A binder for this site on the DUF1643 domain-containing protein from Nostocales had to cover exposed nonpolar side chains while accommodating the lysines, arginines and aspartates among them. Burying hydrocarbon is generally favorable, whereas stripping water from a charge is costly unless a polar partner takes its place. All structures and binding effects described here were computed, not measured.

Target sequence: MNHKRKPGYAKFDHIDGNKRKYRYLLRRIWDENLPQVTFVMLNPSKAGAEEDDPTLIRCIKYANSWGYGSLEVVNLFAYITTDPKKLKAKDIDPVGSKNDLYILSATKRAEKIILGWGAWLGNVSANKYPRIKNREKEVLSLINCQKPHYCLKLTKNGYPNHPVYLPKNIEPIIFPNRK

Starting minibinder, 94 residues: MFDIPSKEELIRAFREIAEKLKKLDPEDEERMREVLQELIYWLIKGEYTDREQRVVNKILAFLGSKIDPFELDAEEIEWLIEQVKEMIRVLKES

Co-folded model of the target and the binder:
């Protein structure tokens, strides 16, 4: 790579005692002359705009290997937590009020959309947590009529695998449409 | 785009992780997540030979096969320690 990586960028909603509750968008650019890809993940685990976690490192390596020069990350749930069980708390809004707008705009900017939120929703009771369980369908409805979306692999129950657990050299496949 | 860790840095990181795993209480969920996320970080950040990559892939596949990759029992932690020791061994032999 002959170009220097640009500084990281992230969009947050709240600052509460120097803590941020939601991250709506994360962006990385390493080659401005190449197209952009968007990853749609489960939720952000880190609050820092410049911090590279294992998921982000893997996504950048994949995007670069496919010939992209930048990526954006958006999430089913914008609430920042390292423990997805906290998304089920009754007193929080796990989605975030601006999240759908950032999902729509990021997926419109991207040449390719990669889904990678994993199988955690398979553990979620539809009867007990219908809001959380329905979120997958809501986001697919938001992006479904714009362009095809992809994943790296499907889990046995049809979820798009989280990229961090997959081998280095995978090409995206079409994610099946759901009507 | 990322600085590639040296072999010496990788060996040091995996030794530290092995020690952290040995001291890990399976019921300490917060500490478990911390240590496993650190392990995944180094597995992802490094560049590995084919032999080393097979061990990396084995660890990542195991974690990815679980419903919650960060909820391991004592037997699974012991297995993971043995894989991290194997990583150290193959790194030294390279």
């Amino acid at each position: 790579m002959n170009h220097k990586r640009k500084p990281g960028y992230a969009k947050f909603d709240h600052i509460d005692g120097n803590k941020r509750k939601y991250r709506y968008l994360l962006r990385r650019i390493w080659d401005e002359n190449l197209p952009q890809v968007t990853f749609v993940m489960l939720n952000p685990s880190k609050a820092g705009a410049e911090e590279d976690d294992p998921t982000l490192i893997r996504c950048i390596k994949y995007a670069n290997s496919w010939g992209y020069g930048s990526l954006e990350v958006v999430n089913l749930f914008a609430y920042i937590t390292t423990d997805p069980k906290k998304l089920k708390a009754k007193d929080i809004d796990p989605v975030g009020s601006k999240n759908d707008l950032y999902i729509l705009s990021a997926t419109k900017r991207a040449e390719k959309i990669i889904l990678g939120w994993g199988a955690w929703l398979g553990n979620v009771s539809a009867n007990k947590y219908p809001r959380i369980k329905n979120r997958e369908k809501e986001v697919l409805s938001l992006i479904n009529c714009q362009k095809p979306h992809y994943c790296l692999k499907l889990t046995k129950n049809g979820y798009p695998n989280h990229p961090v657990y997959l081998p280095k050299n995978i090409e995206p496949i079409i994610f099946p449409n759901r009507k | 785009m990322f600085d590639i860790p040296s072999k010496e840095e990788l060996i040091r990181a995996f030794r530290e992780i092995a020690e952290k795993l040995k001291k890990l209480d399976p019921e300490d969920e917060e500490r478990m997540r911390e240590v496993l996320q650190e392990l995944i970080y180094w597995l992802i950040k490094g560049e590995y030979t084919d032999r080393e990559q097979r061990v990396v892939n084995k660890i990542l596949a195991f974690l990815g096969s679980k419903i919650d990759p960060f909820e391991l029992d004592a037997e699974e932690i012991e297995w993971l320690i043995e894989q991290v020791k194997e990583m150290i061994r193959v790194l030294k032999e390279s």

At the outset, binder Met1 and Phe2 covered a patch around target Ile60. Binder helix 2 laid Ile40, Tyr41 and Ile44 across target Pro54 and Ile57, while its Arg33 paired with target Asp83. Binder Leu60, Leu63 and Pro69 gathered around target Tyr165. Each step modified the best design so far, called the parent.

In the first step, the Ile40→Leu change boosted predicted affinity for the target. This helix 2 residue kept its contact with target Pro54 and now reached Tyr165 too, although binder Tyr41 lost touch with Pro54. Moving the branch farther from the backbone may have helped the side chain span the two rings. Leu40 was kept.

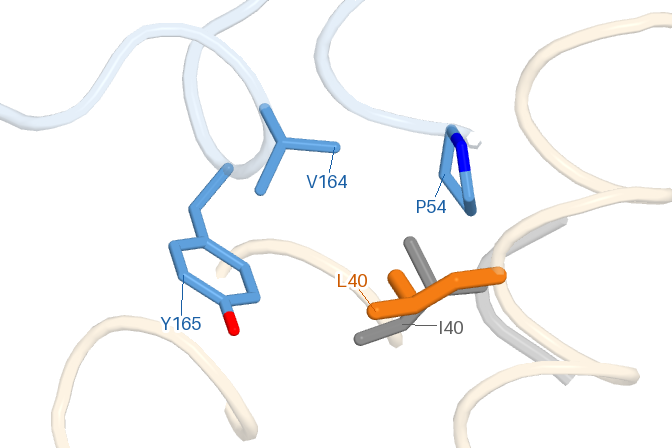
Ile40→Leu is shown with the old side chain gray, the new one orange, and target Pro54, Val164 and Tyr165 blue. Here and below, any dashes link polar atoms that lie close in one sampled model; a bond that most other predictions lack is treated as absent in the text.

When Lys45→Arg/Leu60→Val was made, the binder was predicted to bind far worse. In the parent, the backbone of Lys45 hydrogen-bonded to target Lys61, and Leu60 in helix 3 rested against target Tyr165. The variant could not be placed reliably on the target. Valine may have been too short for that tyrosine, but neither change could be blamed separately, and both were dropped.

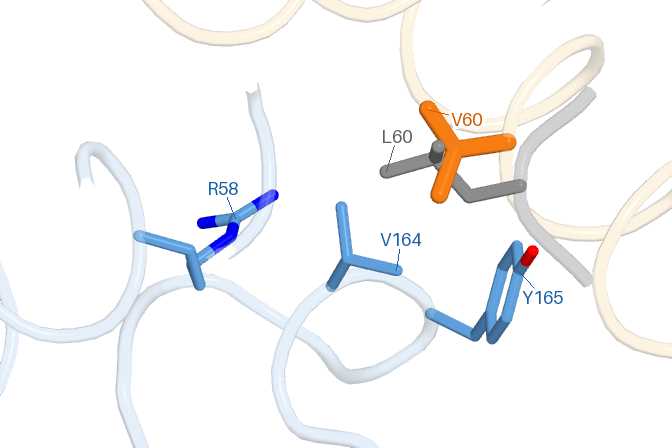
Leu60→Val is shown with target Arg58, Val164 and Tyr165.

In this binder, Ile44→Val improved modelled binding. Isoleucine had touched target Ile57, Arg58 and Val164; the smaller valine touched Pro54 and Ile57 and preserved the backbone hydrogen bond to Lys61. Trimming a carbon perhaps let helix 2 settle more comfortably against the target. Val44 was carried forward.

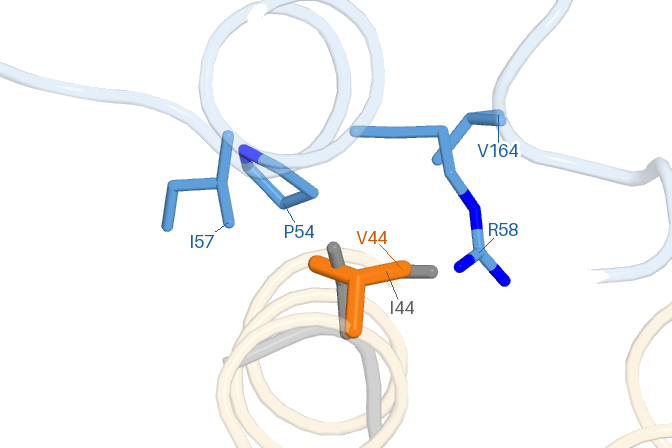
Ile44→Val is shown with target Pro54, Ile57, Arg58 and Val164.

The next step evaluated Met1→Leu, which gave a tighter predicted binder than the parent. Both terminal residues lay against target Trp30, Ile60 and Asn64; leucine added Lys61 but lacked methionine's backbone hydrogen bond to Arg5. Binder Gly46 and Glu47 also lost polar links to target Lys61 and Lys168, respectively, so the contacts offered no clear explanation. Leu1 was kept.

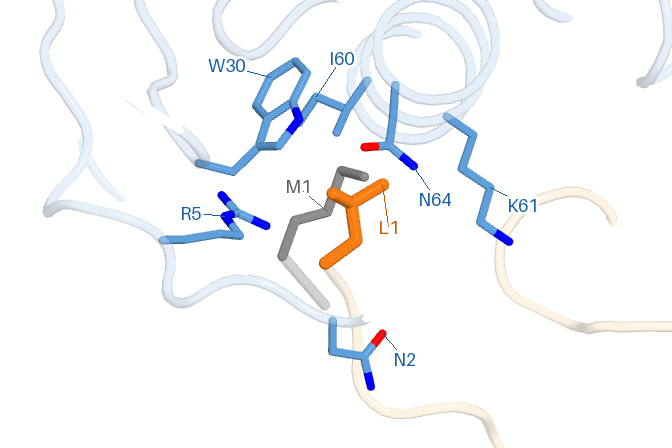
Met1→Leu is shown with target Arg5, Trp30, Ile60, Lys61 and Asn64.

Versus the parent, the Lys45→Leu variant was predicted to be the stronger binder. This helix 2 position bonded to target Lys61 through its backbone both before and after. The gain may have come from having an uncharged, helix-favoring side chain beside the interface, since no new contact appeared. Leu45 joined the parent.

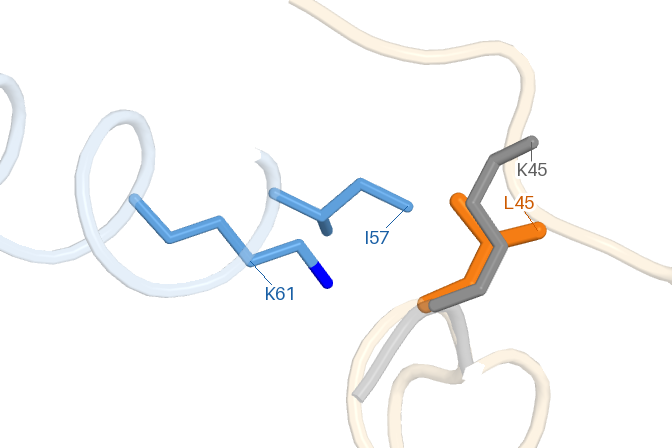
Lys45→Leu is shown with target Ile57 and Lys61.

The Gln53→Glu/Glu71→Ala pair raised computed affinity. In helix 3, Gln53 had only grazed target Lys168, whereas glutamate lay against it, bringing a complementary charge. Alanine at loop position 71 gave up a salt bridge to target Lys85, as did binder Glu29. Meanwhile, binder Val44 gained contact with target Arg58, and binder Asn57 with target Pro167. Both changes were kept, their separate contributions unknown.

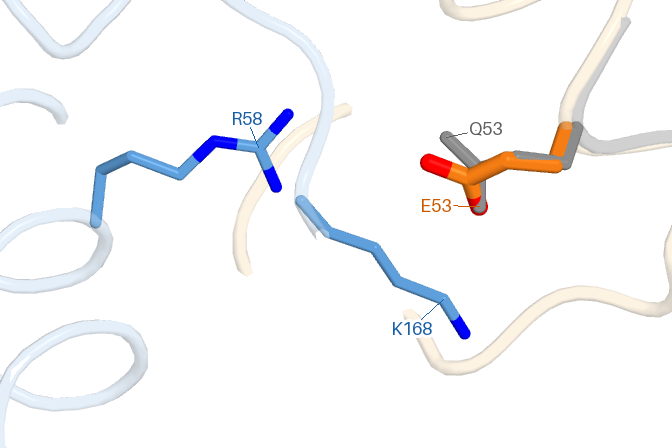
Gln53→Glu is shown with target Arg58 and Lys168.

With Leu1→Met, the binder was expected to bind about equally well. Methionine still covered target Trp30, Ile60 and Asn64, but lacked the backbone bond to Arg5 that leucine made in this parent. That bond therefore belonged to neither residue consistently, and leucine's earlier advantage seemed to depend on context. Leu1 stayed.

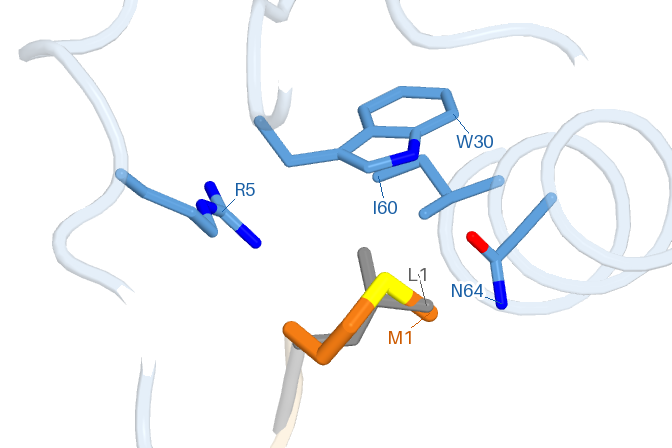
Leu1→Met is shown with target Arg5, Trp30, Ile60 and Asn64.

In this binder, Arg33→Tyr did not appreciably alter predicted binding. Arginine in helix 2 had formed a salt bridge with target Asp83 and a hydrogen bond to the Thr82 backbone, but sat near the like charge of Lys85. Tyrosine simply leaned on Thr82, while binder Gln37 gained contact with target Pro54. Lost attraction and relieved repulsion may have balanced out. The parent was retained.

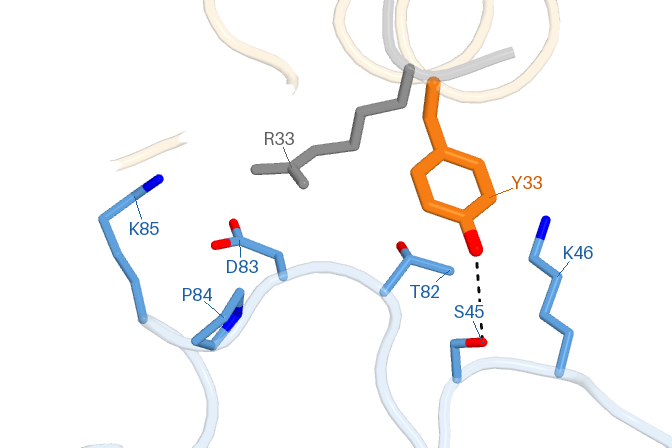
Arg33→Tyr is shown with target Thr82, Asp83, Pro84 and Lys85.

Leu60→Tyr was evaluated next, and the result was a looser binder in the prediction. Tyrosine maintained the contact with target Tyr165 and added a hydrogen bond to Arg58, but binder Glu53 lost touch with target Lys168. The bulky ring may have shifted helix 3 at a cost the new bond could not repay. Leu60 remained.

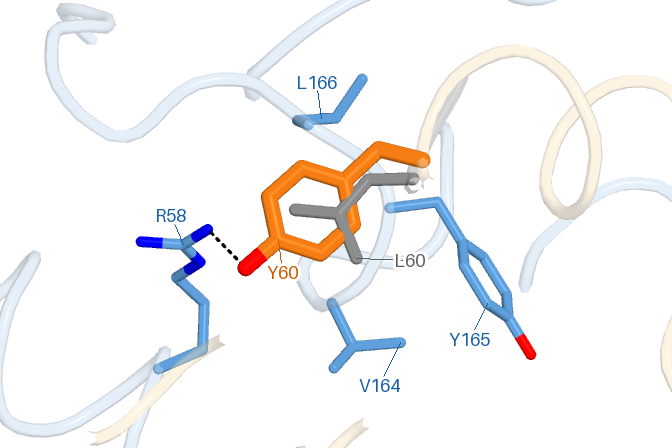
Leu60→Tyr is shown with target Arg58, Val164, Tyr165 and Leu166.

Against the parent, the Leu45→Glu variant was modelled as the weaker binder. The backbone bond to target Lys61 persisted, and binder Glu29 regained its salt bridge with target Lys85, but Glu45 formed none. Leucine had now outperformed side chains of either charge, suggesting that nonpolar character mattered more here than complementing Lys61. The change was dropped.

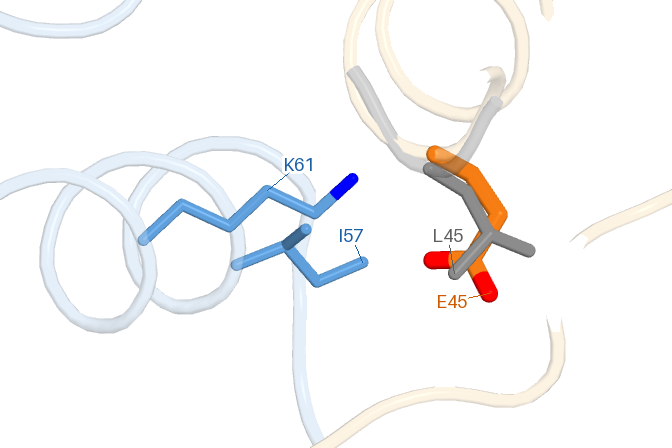
Leu45→Glu is shown with target Ile57 and Lys61.

The Ile67→His change left predicted affinity about where it was. Either loop residue merely brushed target Asn123, probably too lightly for its chemistry to matter. The parent stood.

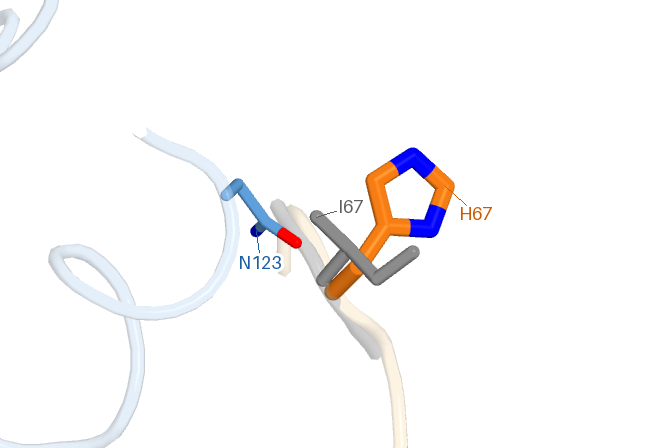
Ile67→His is shown with target Asn123.

When Val44→Gln was made, the binder was computed to bind about as well as before. Glutamine preserved valine's contacts, reached target Val164, and hydrogen-bonded to both Arg58 and the Val164 backbone. These bonds may only have repaid the cost of removing water from the amide. Val44 was retained, although the position evidently had room for a longer side chain.

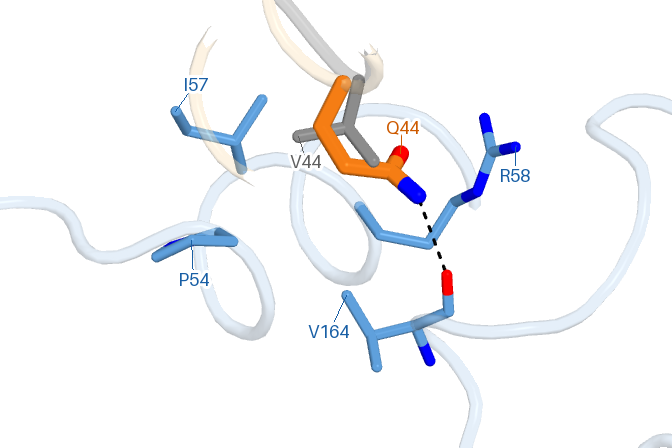
Val44→Gln is shown with target Pro54, Ile57, Arg58 and Val164.

In this parent, Leu60→Ile made little difference to modelled binding. Isoleucine stayed against target Tyr165 and also met Leu166. An aliphatic side chain of the same size apparently served equally well, and the parent was unchanged.

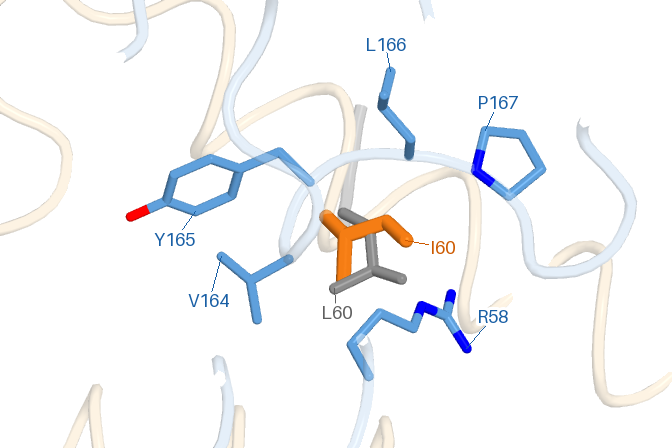
Leu60→Ile is shown with target Arg58, Val164, Tyr165, Leu166 and Pro167.

The following step tested Leu40→Met/Phe70→Pro, giving a binder predicted to be about as tight as the parent. Methionine added target Val164 to leucine's contacts with Pro54 and Tyr165, while loop position 70 still only skimmed Tyr165. Binder Ile67 and Pro69 reached target Trp120 and Pro84, respectively, but binder Arg33 lost its hydrogen bond and salt bridge. Gains and losses perhaps cancelled, and neither change was kept.

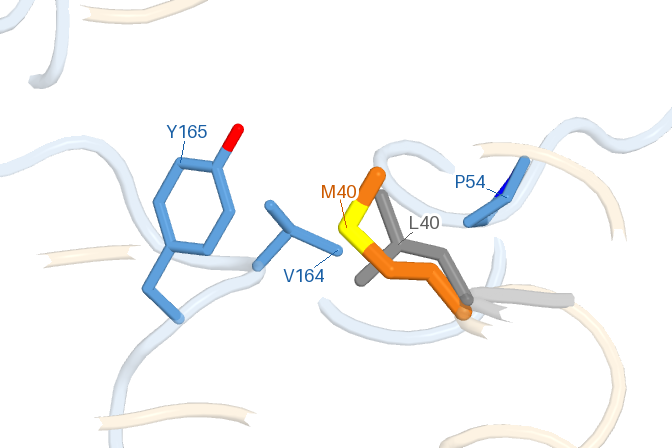
Leu40→Met is shown with target Pro54, Val164 and Tyr165.

Compared with the parent, the Arg33→Lys variant was expected to be a roughly equal binder. Lysine touched target Thr82 without reproducing arginine's hydrogen bond or its salt bridge to Asp83. Together with the tyrosine result, this suggested that those interactions brought little net benefit. Arg33 stayed.

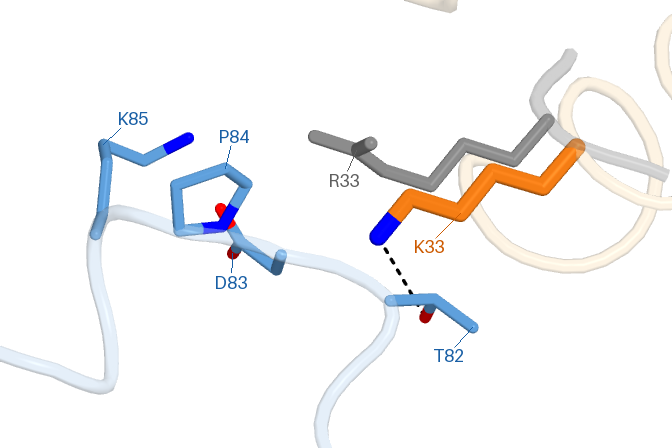
Arg33→Lys is shown with target Thr82, Asp83, Pro84 and Lys85.

The Phe70→Asp change spared computed affinity. A glancing contact with target Tyr165 became an equally faint one with Thr82, and binder Arg33 lost its bond to the Thr82 backbone. Tolerance of so different a side chain implied a peripheral position. The change was not adopted.

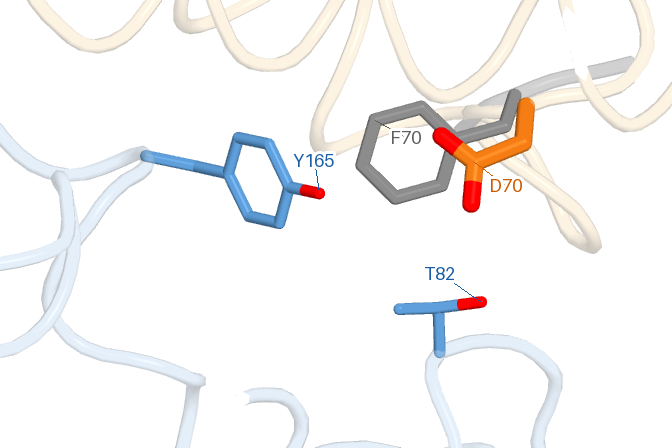
Phe70→Asp is shown with target Thr82 and Tyr165.

With Tyr41→Lys, the binder was predicted to hold the target about equally well. Both helix 2 residues lay against target Ile57, which binder Leu45 now touched too. The hydrocarbon stem of lysine plausibly stood in for the ring. Tyr41 remained.

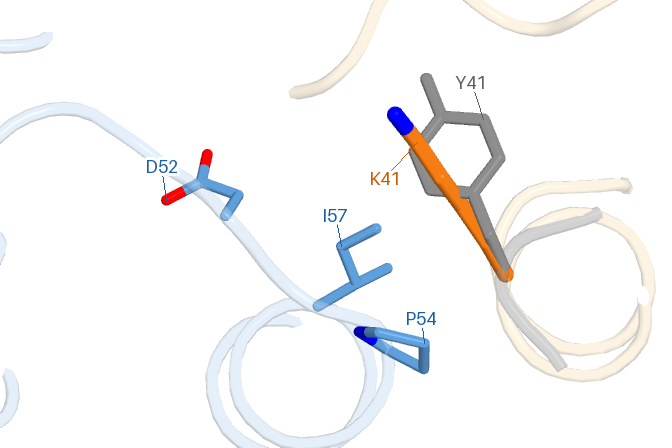
Tyr41→Lys is shown with target Asp52, Pro54 and Ile57.

In this binder, Pro69→Val left modelled binding essentially unaltered. The loop proline had rested on target Tyr165, whereas valine found no consistent partner. Binder Leu40, Leu60 and Leu63 may have covered that ring sufficiently. The parent was retained.

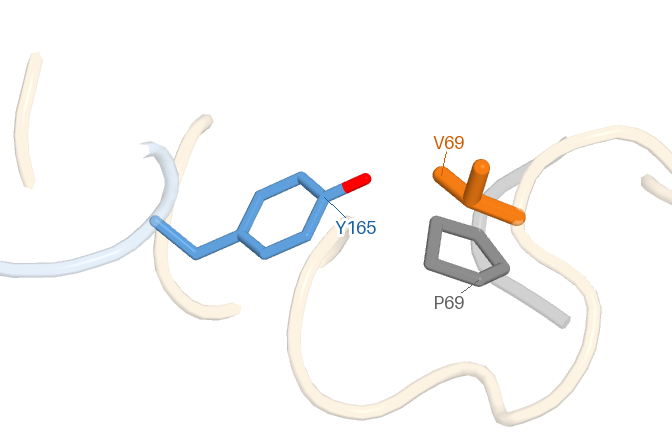
Pro69→Val is shown with target Tyr165.

The best design carried Met1→Leu/Ile40→Leu/Ile44→Val/Lys45→Leu/Gln53→Glu/Glu71→Ala. It was predicted to bind far better than the start, with a confidently modelled interface.

Final sequence: LFDIPSKEELIRAFREIAEKLKKLDPEDEERMREVLQELLYWLVLGEYTDREERVVNKILAFLGSKIDPFALDAEEIEWLIEQVKEMIRVLKES

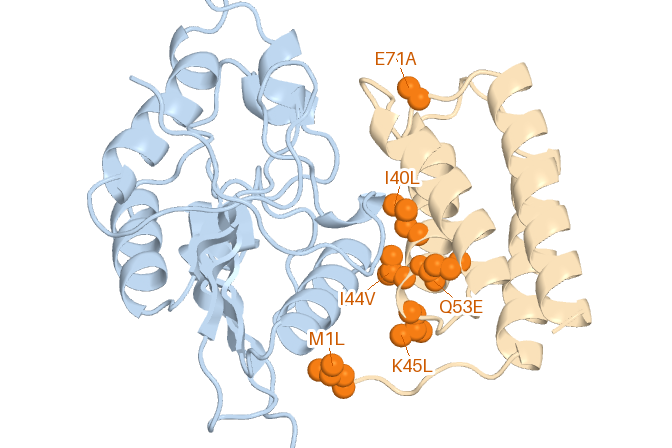
The final complex is shown with the target pale blue, the binder pale orange, and side chains that differ from the start as orange spheres.

Overall, the predictions favored a binder that covered the target's nonpolar patches with well-fitted hydrocarbon. Binder Leu1 and Phe2 lay around target Ile60; binder Leu40, Tyr41 and Val44 covered target Pro54 and Ile57; and binder Leu40, Leu60 and Leu63 met target Tyr165. Phe2 and Leu63 were never varied, so their importance rested on contacts alone. The preferred side chains were leucine at 40 and 45, valine or glutamine at 44, leucine or isoleucine at 60, and leucine at 1, where methionine matched it in the final background. Glutamate at 53, beside target Lys168, was favored in combination with alanine at 71.

The predictions argued against lysine or glutamate at binder position 45, tyrosine at 60, and especially Arg45 combined with Val60. Positions 33, 41, 67, 69 and 70 tolerated the substitutions tried. Extra hydrogen bonds to target Arg58 brought no predicted gain, so nonpolar fit appeared the better guide at this site.